Client: The target is an Immunity protein 30 domain-containing protein from Prevotellaceae: MRTVHLERENENQSLIAINKDDEVEDSFCYKLFELGEFDVAKIQELVSYVSLNVLNNNEKNVLKWIIQGVNSCFAYHKDANDYYVIKNYSKKIEDKWGMEWEVVLNAALV

The starting antibody Fv is: VH: QVQLQESGPGLVKPSQTLSLTCSFSGFPLFADFSSWGWIRQPSGKGLEWLAHIYHNGVAYYNPSLKSRLTISKDTSKNQVSLKITSVTAADTAVYFCAHEGPLILPYGYWGQGTLVTVSS VL: DIQMTQSTSSLSASVGDRVTITCRASQSIYGDLNWYQQKPGKAVKLLIYYASSLQSGVPSRFSGSGSGTDYTLTISSLQQEDFATYFCQQDYDYPFTFGQGTKLEIK

Co-folded model of the target and the binder:
Amino acid sequence: MRTVHLERENENQSLIAINKDDEVEDSFCYKLFELGEFDVAKIQELVSYVSLNVLNNNEKNVLKWIIQGVNSCFAYHKDANDYYVIKNYSKKIEDKWGMEWEVVLNAALV
Amino acid sequence: QVQLQESGPGLVKPSQTLSLTCSFSGFPLFADFSSWGWIRQPSGKGLEWLAHIYHNGVAYYNPSLKSRLTISKDTSKNQVSLKITSVTAADTAVYFCAHEGPLILPYGYWGQGTLVTVSS
Amino acid sequence: DIQMTQSTSSLSASVGDRVTITCRASQSIYGDLNWYQQKPGKAVKLLIYYASSLQSGVPSRFSGSGSGTDYTLTISSLQQEDFATYFCQQDYDYPFTFGQGTKLEIK
Repeated sequence: MRTVHLERENENQSLIAINKDDEVEDSFCYKLFELGEFDVAKIQELVSYVSLNVLNNNEKNVLKWIIQGVNSCFAYHKDANDYYVIKNYSKKIEDKWGMEWEVVLNAALV
Repeated sequence: QVQLQESGPGLVKPSQTLSLTCSFSGFPLFADFSSWGWIRQPSGKGLEWLAHIYHNGVAYYNPSLKSRLTISKDTSKNQVSLKITSVTAADTAVYFCAHEGPLILPYGYWGQGTLVTVSS
Repeated sequence: DIQMTQSTSSLSASVGDRVTITCRASQSIYGDLNWYQQKPGKAVKLLIYYASSLQSGVPSRFSGSGSGTDYTLTISSLQQEDFATYFCQQDYDYPFTFGQGTKLEIK
């Protein structure tokens, strides 16, 4: 039997690639970029995935986009002239991003 | 397996500086992105968080003691240290060190604690 | 500072009982809530992290739940070895803070 790869069939696809899928509304990026919610469990899953897997070129491109997007969200949150707010912002979340999560994600781009 | 052991002076006189050392071992993959905390417990009382230090040296302190606390690490010796200046009897407690591993936010491993008594 | 309140300082129960210990934060902490067990003369043990995740090696009779400001630790069938003091702790923002503790005693 030949499987047709639908969005449902892609549930085994890269945890990276689902972040750019506009139809996945519970992804880390959707929640952060669209809803202003930094989902700690989902970023931890993403970091674990990246630490354990070799990434293909598409995954690396999406990962670059994710990293840039997260950094932009922190910048927008701190910009007094920007209406974007990370609803659950804390100093610890930003510290963990810069000191651990971002470092691990960038290492996978090499 | 991760193990932590506190070492301290046992007895310290008022106004002196209390120095504590936490030695850690058994880190198969935790040397990167590890972080450490110090927590104390006065006799019969609850736990009080004192300080936390990340692998890159960034540190945070309990504001109620901030001016008296210094946390530091020496990765070449597998040690984390805490200093508390100008101690009083209120600093008498069991002192614990604890380890926060990569990807896991909580203090997953604790030392057994070391009692420090501040007395003339 | 985020205040953590365990309204019950001591709780008596019998082996086999279902026990619930509560913890309230002074503001939303978004599930960054941990539960620890402390017994006299023993190292403190992590039981539950991120409100509901069970630490490796912890019996499945322990569970955690809650969101926002209100969190609970549940022991579904109390065992003799579960008599201890239980602390909640938030690590959402600095300073990390603990509840006052709930001592679970044999009835």

Consultant: All structures and binding outcomes here are computer predictions, not measurements.

Client: What does H:Y54E do, numbering sequentially along each chain?

Consultant: It is predicted to be strongly damaging. H:Tyr54, in heavy-chain loop CDR-H2, rests against target Met99. With glutamate there, no reliable binding pose emerges, plausibly because a charged group replaces an aromatic ring beside a nonpolar side chain.

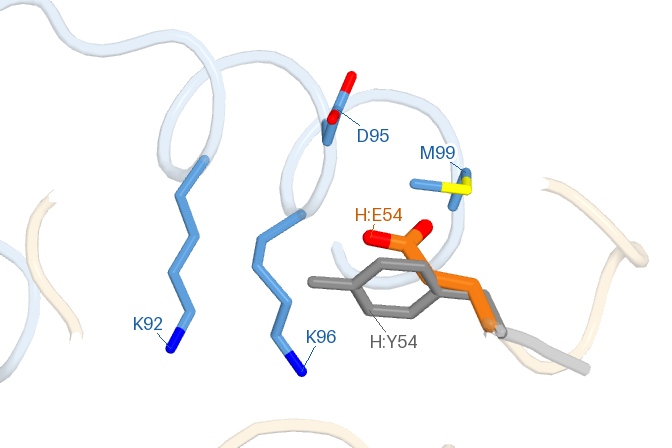
H:Y54E overlaid on the earlier pose, with the old side chain gray, the new one orange, and target Lys92, Asp95, Lys96 and Met99 blue. The close-ups each come from a single predicted structure, whose polar contacts are dashed; the discussion ignores those that don't recur across predictions.

Client: And L:Y30D, in the light chain?

Consultant: This too is predicted to be severely damaging. In CDR-L1, L:Tyr30 hydrogen-bonds to the backbone of target Lys87 and lies against Asp-sized Asn88 next to it. Aspartate is much shorter than tyrosine and lacks its hydroxyl donor, which may explain why this candidate cannot be placed confidently.

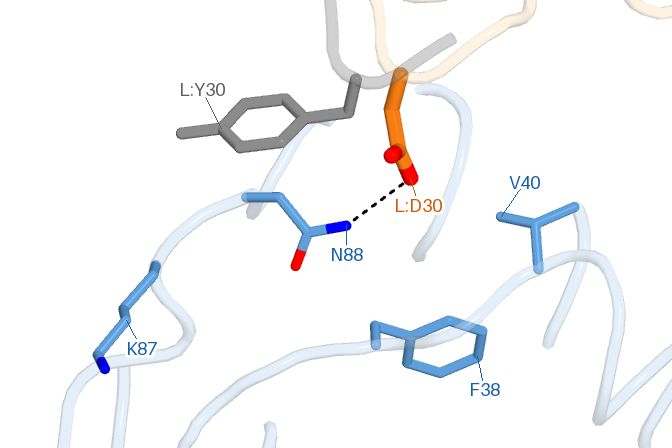
L:Y30D with target Phe38, Val40, Lys87 and Asn88.

Client: What about H:Y60F?

Consultant: The prediction is damaging, though less severely. H:Tyr60 in CDR-H2 contacts target Lys91 and Asp95 and hydrogen-bonds to the latter. Phenylalanine removes only the hydroxyl, yet the pose becomes uncertain, suggesting that this bond matters.

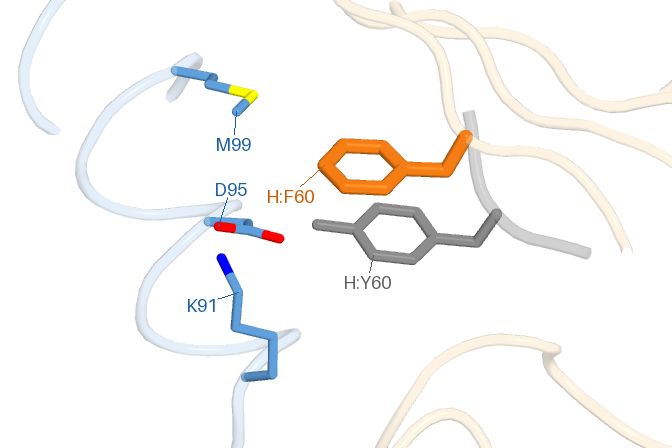
H:Y60F with target Lys91, Asp95 and Met99.

Client: How does H:P102V fare?

Consultant: It is predicted to be advantageous and becomes the parent sequence, the basis for further mutations. In CDR-H3, proline only grazes target Glu100, whereas valine packs against it. H:Phe30 gains contact with target Ser51 and Val104, while H:Phe33 loses its packing and H:Leu103 its backbone hydrogen bond with target Glu100. Removing proline's constraint may let the loops settle differently.

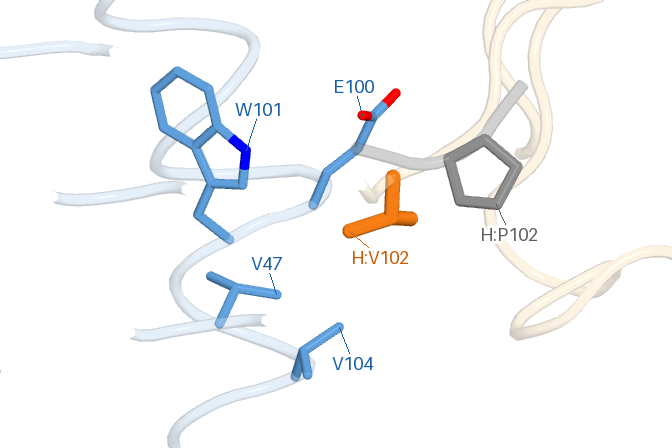
H:P102V with target Val47, Glu100, Trp101 and Val104.

Client: What happens with H:Y54I + H:L103N + L:Y30L?

Consultant: The combination is predicted to be highly damaging. In the parent sequence, H:Tyr54 meets target Met99 and Glu100, H:Leu103 meets target Val47 and Ser48, and L:Tyr30 bonds to target Lys87. The candidate removes both rings, makes a nonpolar contact residue polar, and has no dependable pose. The blame cannot be divided among them.

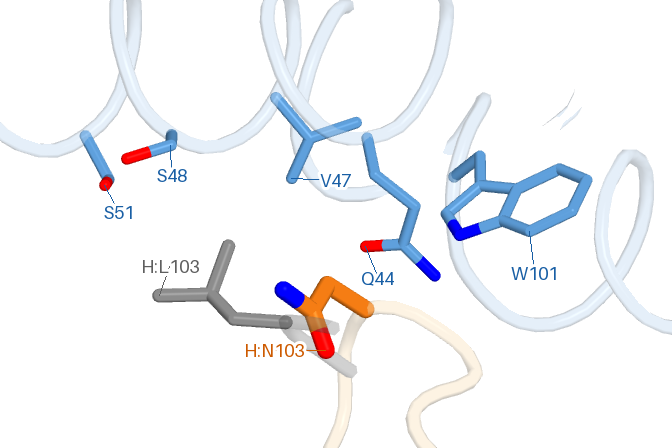
H:L103N overlaid on the earlier pose, with target Gln44, Val47, Ser48, Ser51 and Trp101.

Client: And L:Y30Q?

Consultant: It is predicted to be strongly damaging. Glutamine only brushes target Lys87, Asn88 and Tyr89, without tyrosine's hydrogen bond. L:Tyr92 also loses target Asn88, and H:Asn56 loses target Met99, though new hydrogen bonds appear elsewhere. Polarity alone seems insufficient here: the ring probably supplies packing while positioning the hydroxyl.

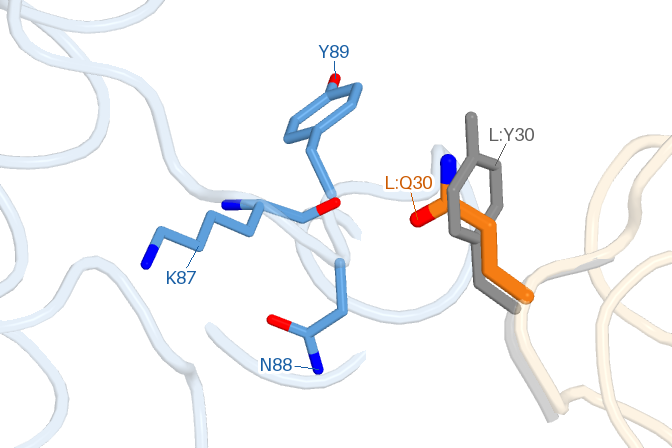
L:Y30Q with target Lys87, Asn88 and Tyr89, the old binder overlaid on the new pose.

Client: What does H:F33L give?

Consultant: This mutation is predicted to be strongly advantageous, and it joins the parent sequence. In CDR-H1, phenylalanine touches target Val103 and Val104, while leucine keeps only Val103. Across the interface, L:Tyr30 gains packing with target Lys87, and L:Tyr92 with target Tyr89. A smaller nonpolar side chain may let the antibody seat better, although the contacts do not fully explain so large a gain.

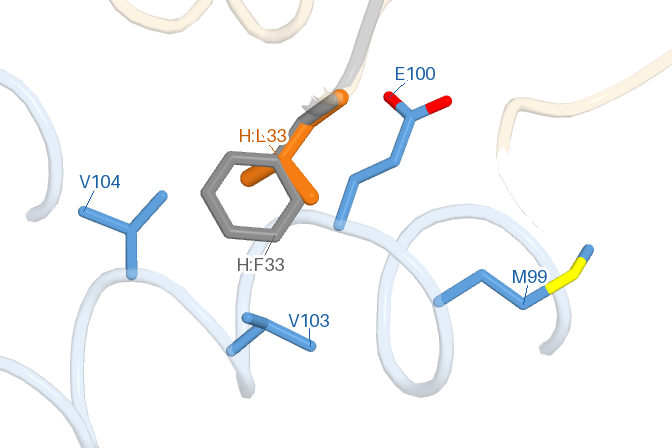
H:F33L with target Met99, Glu100, Val103 and Val104.

Client: How about H:L33K + H:I104V + L:D93Y?

Consultant: Together they are predicted to be severely damaging. Beforehand, H:Leu33 sits on target Val103, H:Ile104 skims target Gln44, and L:Asp93 in CDR-L3 contacts target Ser90. Afterwards there is no trustworthy pose. Charge beside the valine or bulk beside the serine could be responsible, but neither is isolated.

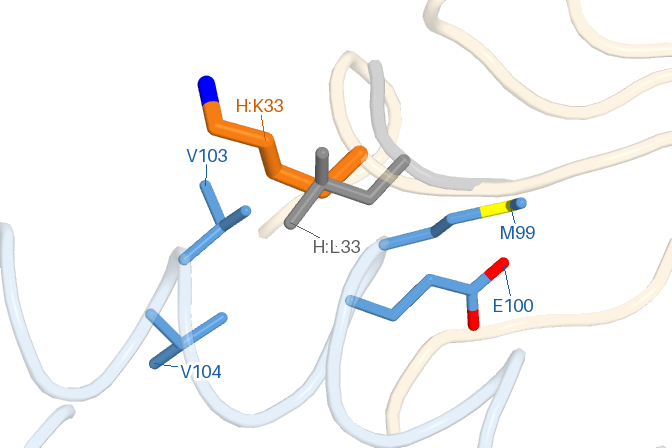
H:L33K with target Met99, Glu100, Val103 and Val104.

Client: What is the effect of H:L105F?

Consultant: It is predicted to be tolerated, with no real change, so the parent sequence stays. Leucine at this CDR-H3 position has no consistent target contact, while phenylalanine reaches target Lys96. That gain may be offset by losing the salt bridge from H:Glu100 to target Lys92 and the packing of L:Tyr30 against target Lys87.

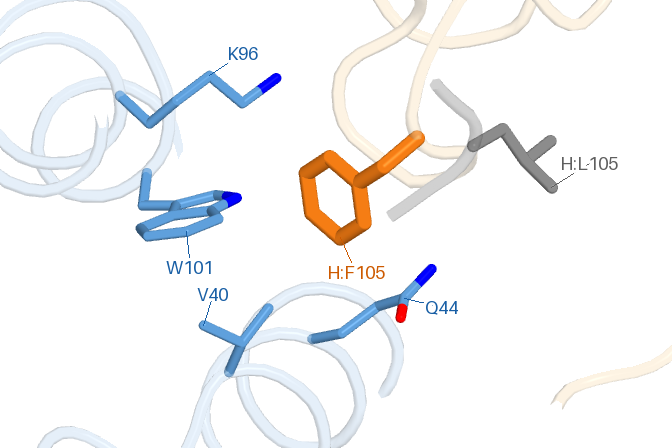
H:L105F with target Val40, Gln44, Lys96 and Trp101.

Client: And H:P28S?

Consultant: The prediction is neutral: tolerated, but not carried forward. Neither proline nor serine at this CDR-H1 position engages the target steadily, which fits the lack of effect.

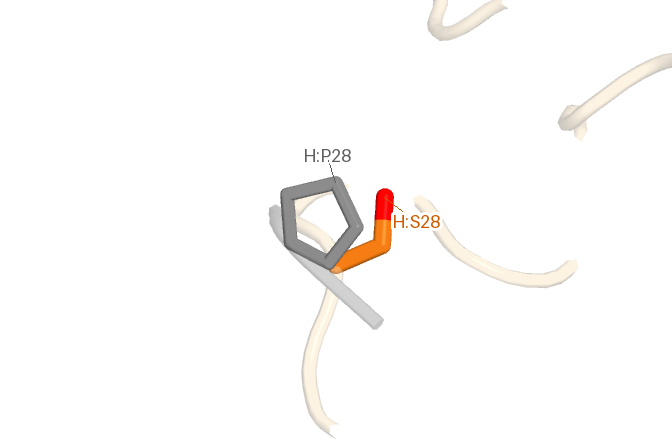
H:P28S, with no target residue near enough to be drawn.

Client: What about H:Y60Q + H:V102F + L:Y30H?

Consultant: This candidate is predicted to be highly damaging. It replaces the tyrosines that bond to target Asp95 and Lys87, and enlarges H:Val102, which contacts target Glu100 and bonds through its backbone to Trp101. No convincing pose remains. Earlier candidates make both tyrosine mutations suspect, so the phenylalanine's own effect is unknown.

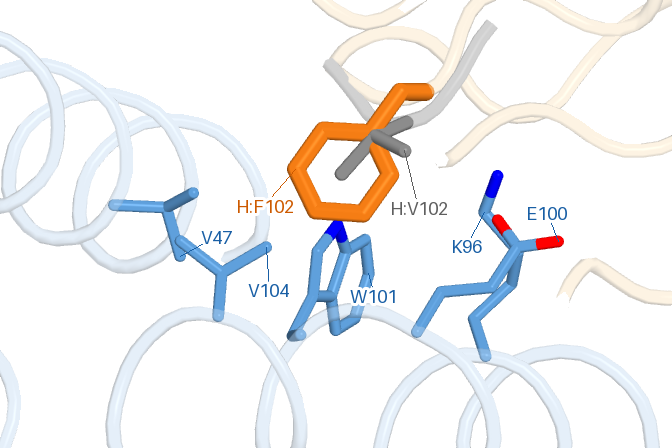
H:V102F with target Val47, Lys96, Glu100, Trp101 and Val104.

Client: How does H:L33R compare?

Consultant: Arginine is predicted to be strongly damaging. It still touches target Val103, and H:Tyr54 gains contact with target Glu100, while L:Tyr30 loses its packing against target Lys87. These small shifts explain little. A long, charged side chain may be costly to fit against this valine patch, even with target Glu100 nearby.

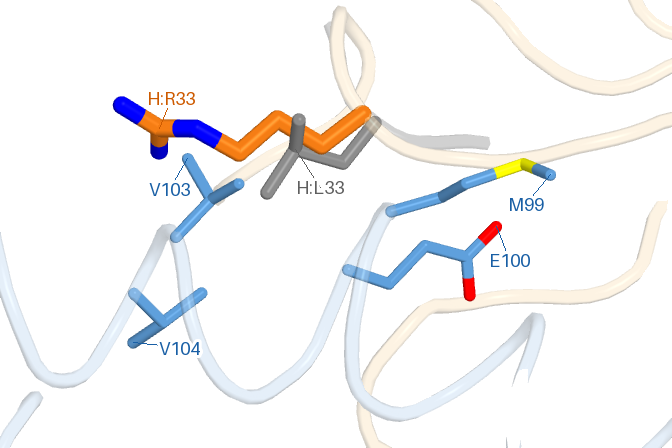
H:L33R with target Met99, Glu100, Val103 and Val104.

Client: What does L:Y92L do?

Consultant: It is predicted to be tolerated, about level with the parent sequence, which is retained. L:Tyr92 in CDR-L3 lies along target Asn88, Tyr89 and Ser90 and bonds to the Tyr89 backbone. Leucine keeps only the packing and backbone hydrogen bond with Ser90, so the ring's extra contacts appear dispensable.

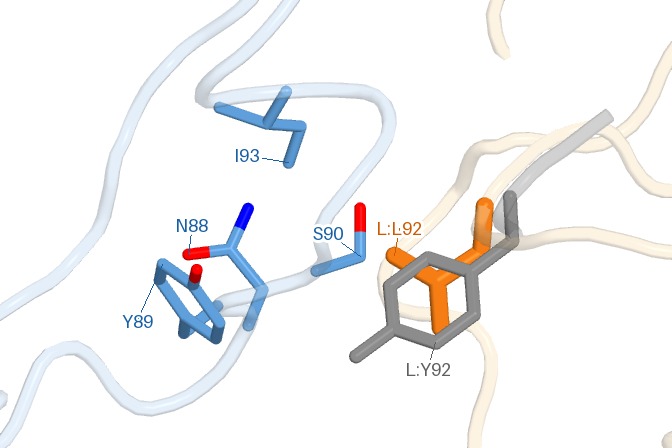
L:Y92L with target Asn88, Tyr89, Ser90 and Ile93.

Client: And H:F30R?

Consultant: This is also predicted to be tolerated, without a gain, and is not kept. H:Phe30 in CDR-H1 rests on target Ser51 and Val104, whereas arginine merely grazes Val103, Val104 and Ala107. L:Tyr50 picks up target Gln44, while the salt bridge to target Lys92 and some light-chain packing disappear. The position may be peripheral enough to leave the charge in water.

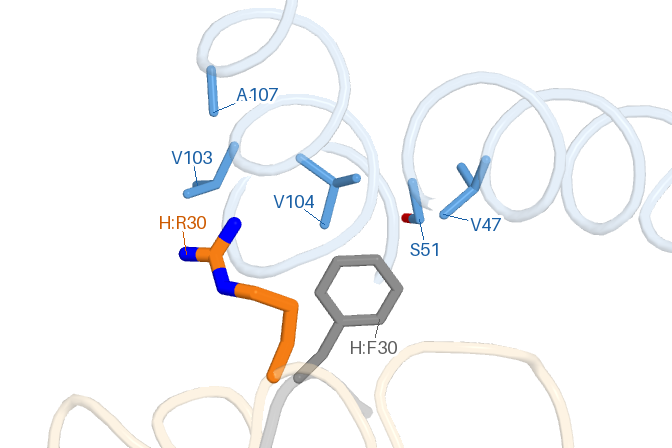
H:F30R with target Val47, Ser51, Val103, Val104 and Ala107.

Client: What happens with H:Y60N?

Consultant: A damaging effect is predicted. Asparagine hydrogen-bonds to target Lys91, giving up tyrosine's bond and packing with Asp95. Some packing is gained elsewhere, but H:Asn56 loses target Met99, and CDR-H3 loses polar links to target Lys92 and Lys96. As with phenylalanine, the likely problem is the lack of a donor reaching target Asp95.

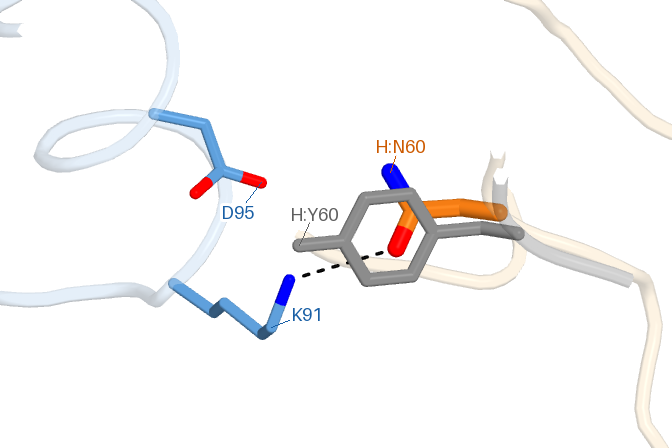
H:Y60N with target Lys91 and Asp95.

Client: How about H:I104E + H:L105F + L:D32L?

Consultant: The set is predicted to be advantageous, and all three enter the parent sequence. Previously, H:Ile104 only skims target Gln44, and the other two lack stable contacts. Now H:Phe105 nestles among target Val40, Lys92, Ile93, Lys96 and Trp101, with a backbone hydrogen bond to Lys92. L:Leu32 in CDR-L1 also covers target Val40 and Ile93. H:Glu104 bonds to target Lys96 through its backbone, so its charge has no clear role. Elsewhere, L:Tyr50 gains a hydrogen bond to target Gln44, and L:Asp91 loses one to target Lys92.

Since H:L105F alone is neutral, the gain needs at least one of its companions. Perhaps replacing aspartate with leucine creates a nonpolar neighbourhood for the ring.

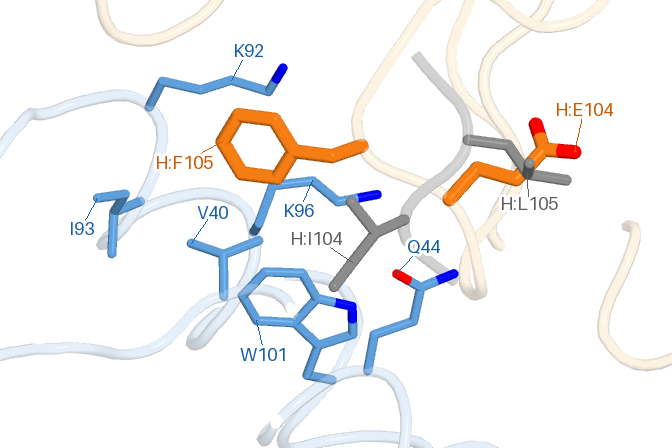
H:L105F + H:I104E with target Val40, Gln44, Lys92, Ile93, Lys96 and Trp101, the old binder overlaid on the new pose.

Client: What does L:Y92F give?

Consultant: It is predicted to be tolerated, making essentially no difference, and the parent sequence stands. Phenylalanine preserves the packing along target Asn88, Tyr89, Ser90 and Ile93, plus the backbone bond to Ser90. The hydrogen bonds to the target backbone at Asn88 and Tyr89 vanish, suggesting that this hydroxyl adds little.

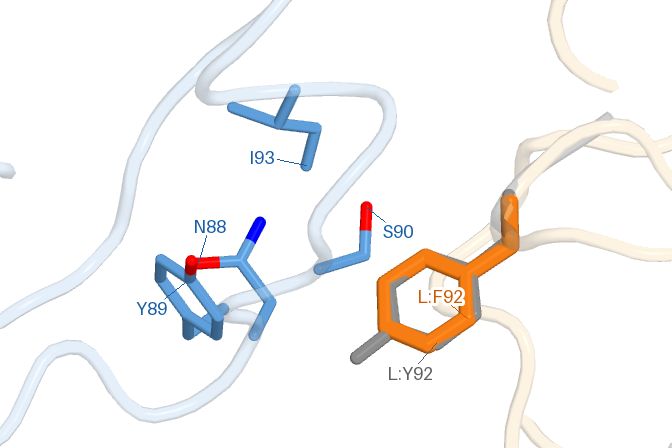
L:Y92F with target Asn88, Tyr89, Ser90 and Ile93.

Client: Which design is best overall?

Consultant: The one carrying H:F33L + H:P102V + H:I104E + H:L105F + L:D32L, which has a confidently modelled interface and far better predicted binding than the start: VH: QVQLQESGPGLVKPSQTLSLTCSFSGFPLFADLSSWGWIRQPSGKGLEWLAHIYHNGVAYYNPSLKSRLTISKDTSKNQVSLKITSVTAADTAVYFCAHEGVLEFPYGYWGQGTLVTVSS VL: DIQMTQSTSSLSASVGDRVTITCRASQSIYGLLNWYQQKPGKAVKLLIYYASSLQSGVPSRFSGSGSGTDYTLTISSLQQEDFATYFCQQDYDYPFTFGQGTKLEIK

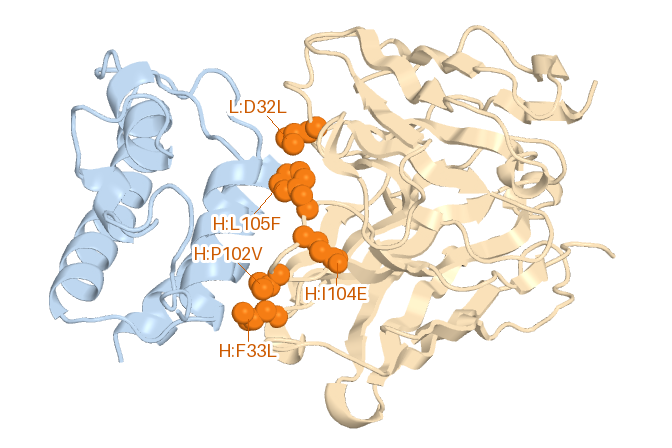
The whole final complex, with the target pale blue, the binder pale orange, and side chains that differ from the start as orange spheres.

Client: So what does this target want from a binder?

Consultant: The predictions favor three tyrosines: L:Tyr30 at the backbone of target Lys87, H:Tyr60 at target Asp95, and H:Tyr54 against target Met99. They prefer leucine at H:33, beside target Val103, and valine over proline at H:102. They also favor H:Phe105, L:Leu32 and H:Glu104 as a group, with the two nonpolar side chains covering target Val40 and Ile93.

There appears to be more freedom at H:28, H:30 and L:92, so a residue with many contacts is not necessarily essential. The predictions argue against a positive charge or a return to phenylalanine at H:33, glutamate at H:54, and replacing the tyrosine at L:30 or H:60, even with a smaller side chain capable of hydrogen bonding.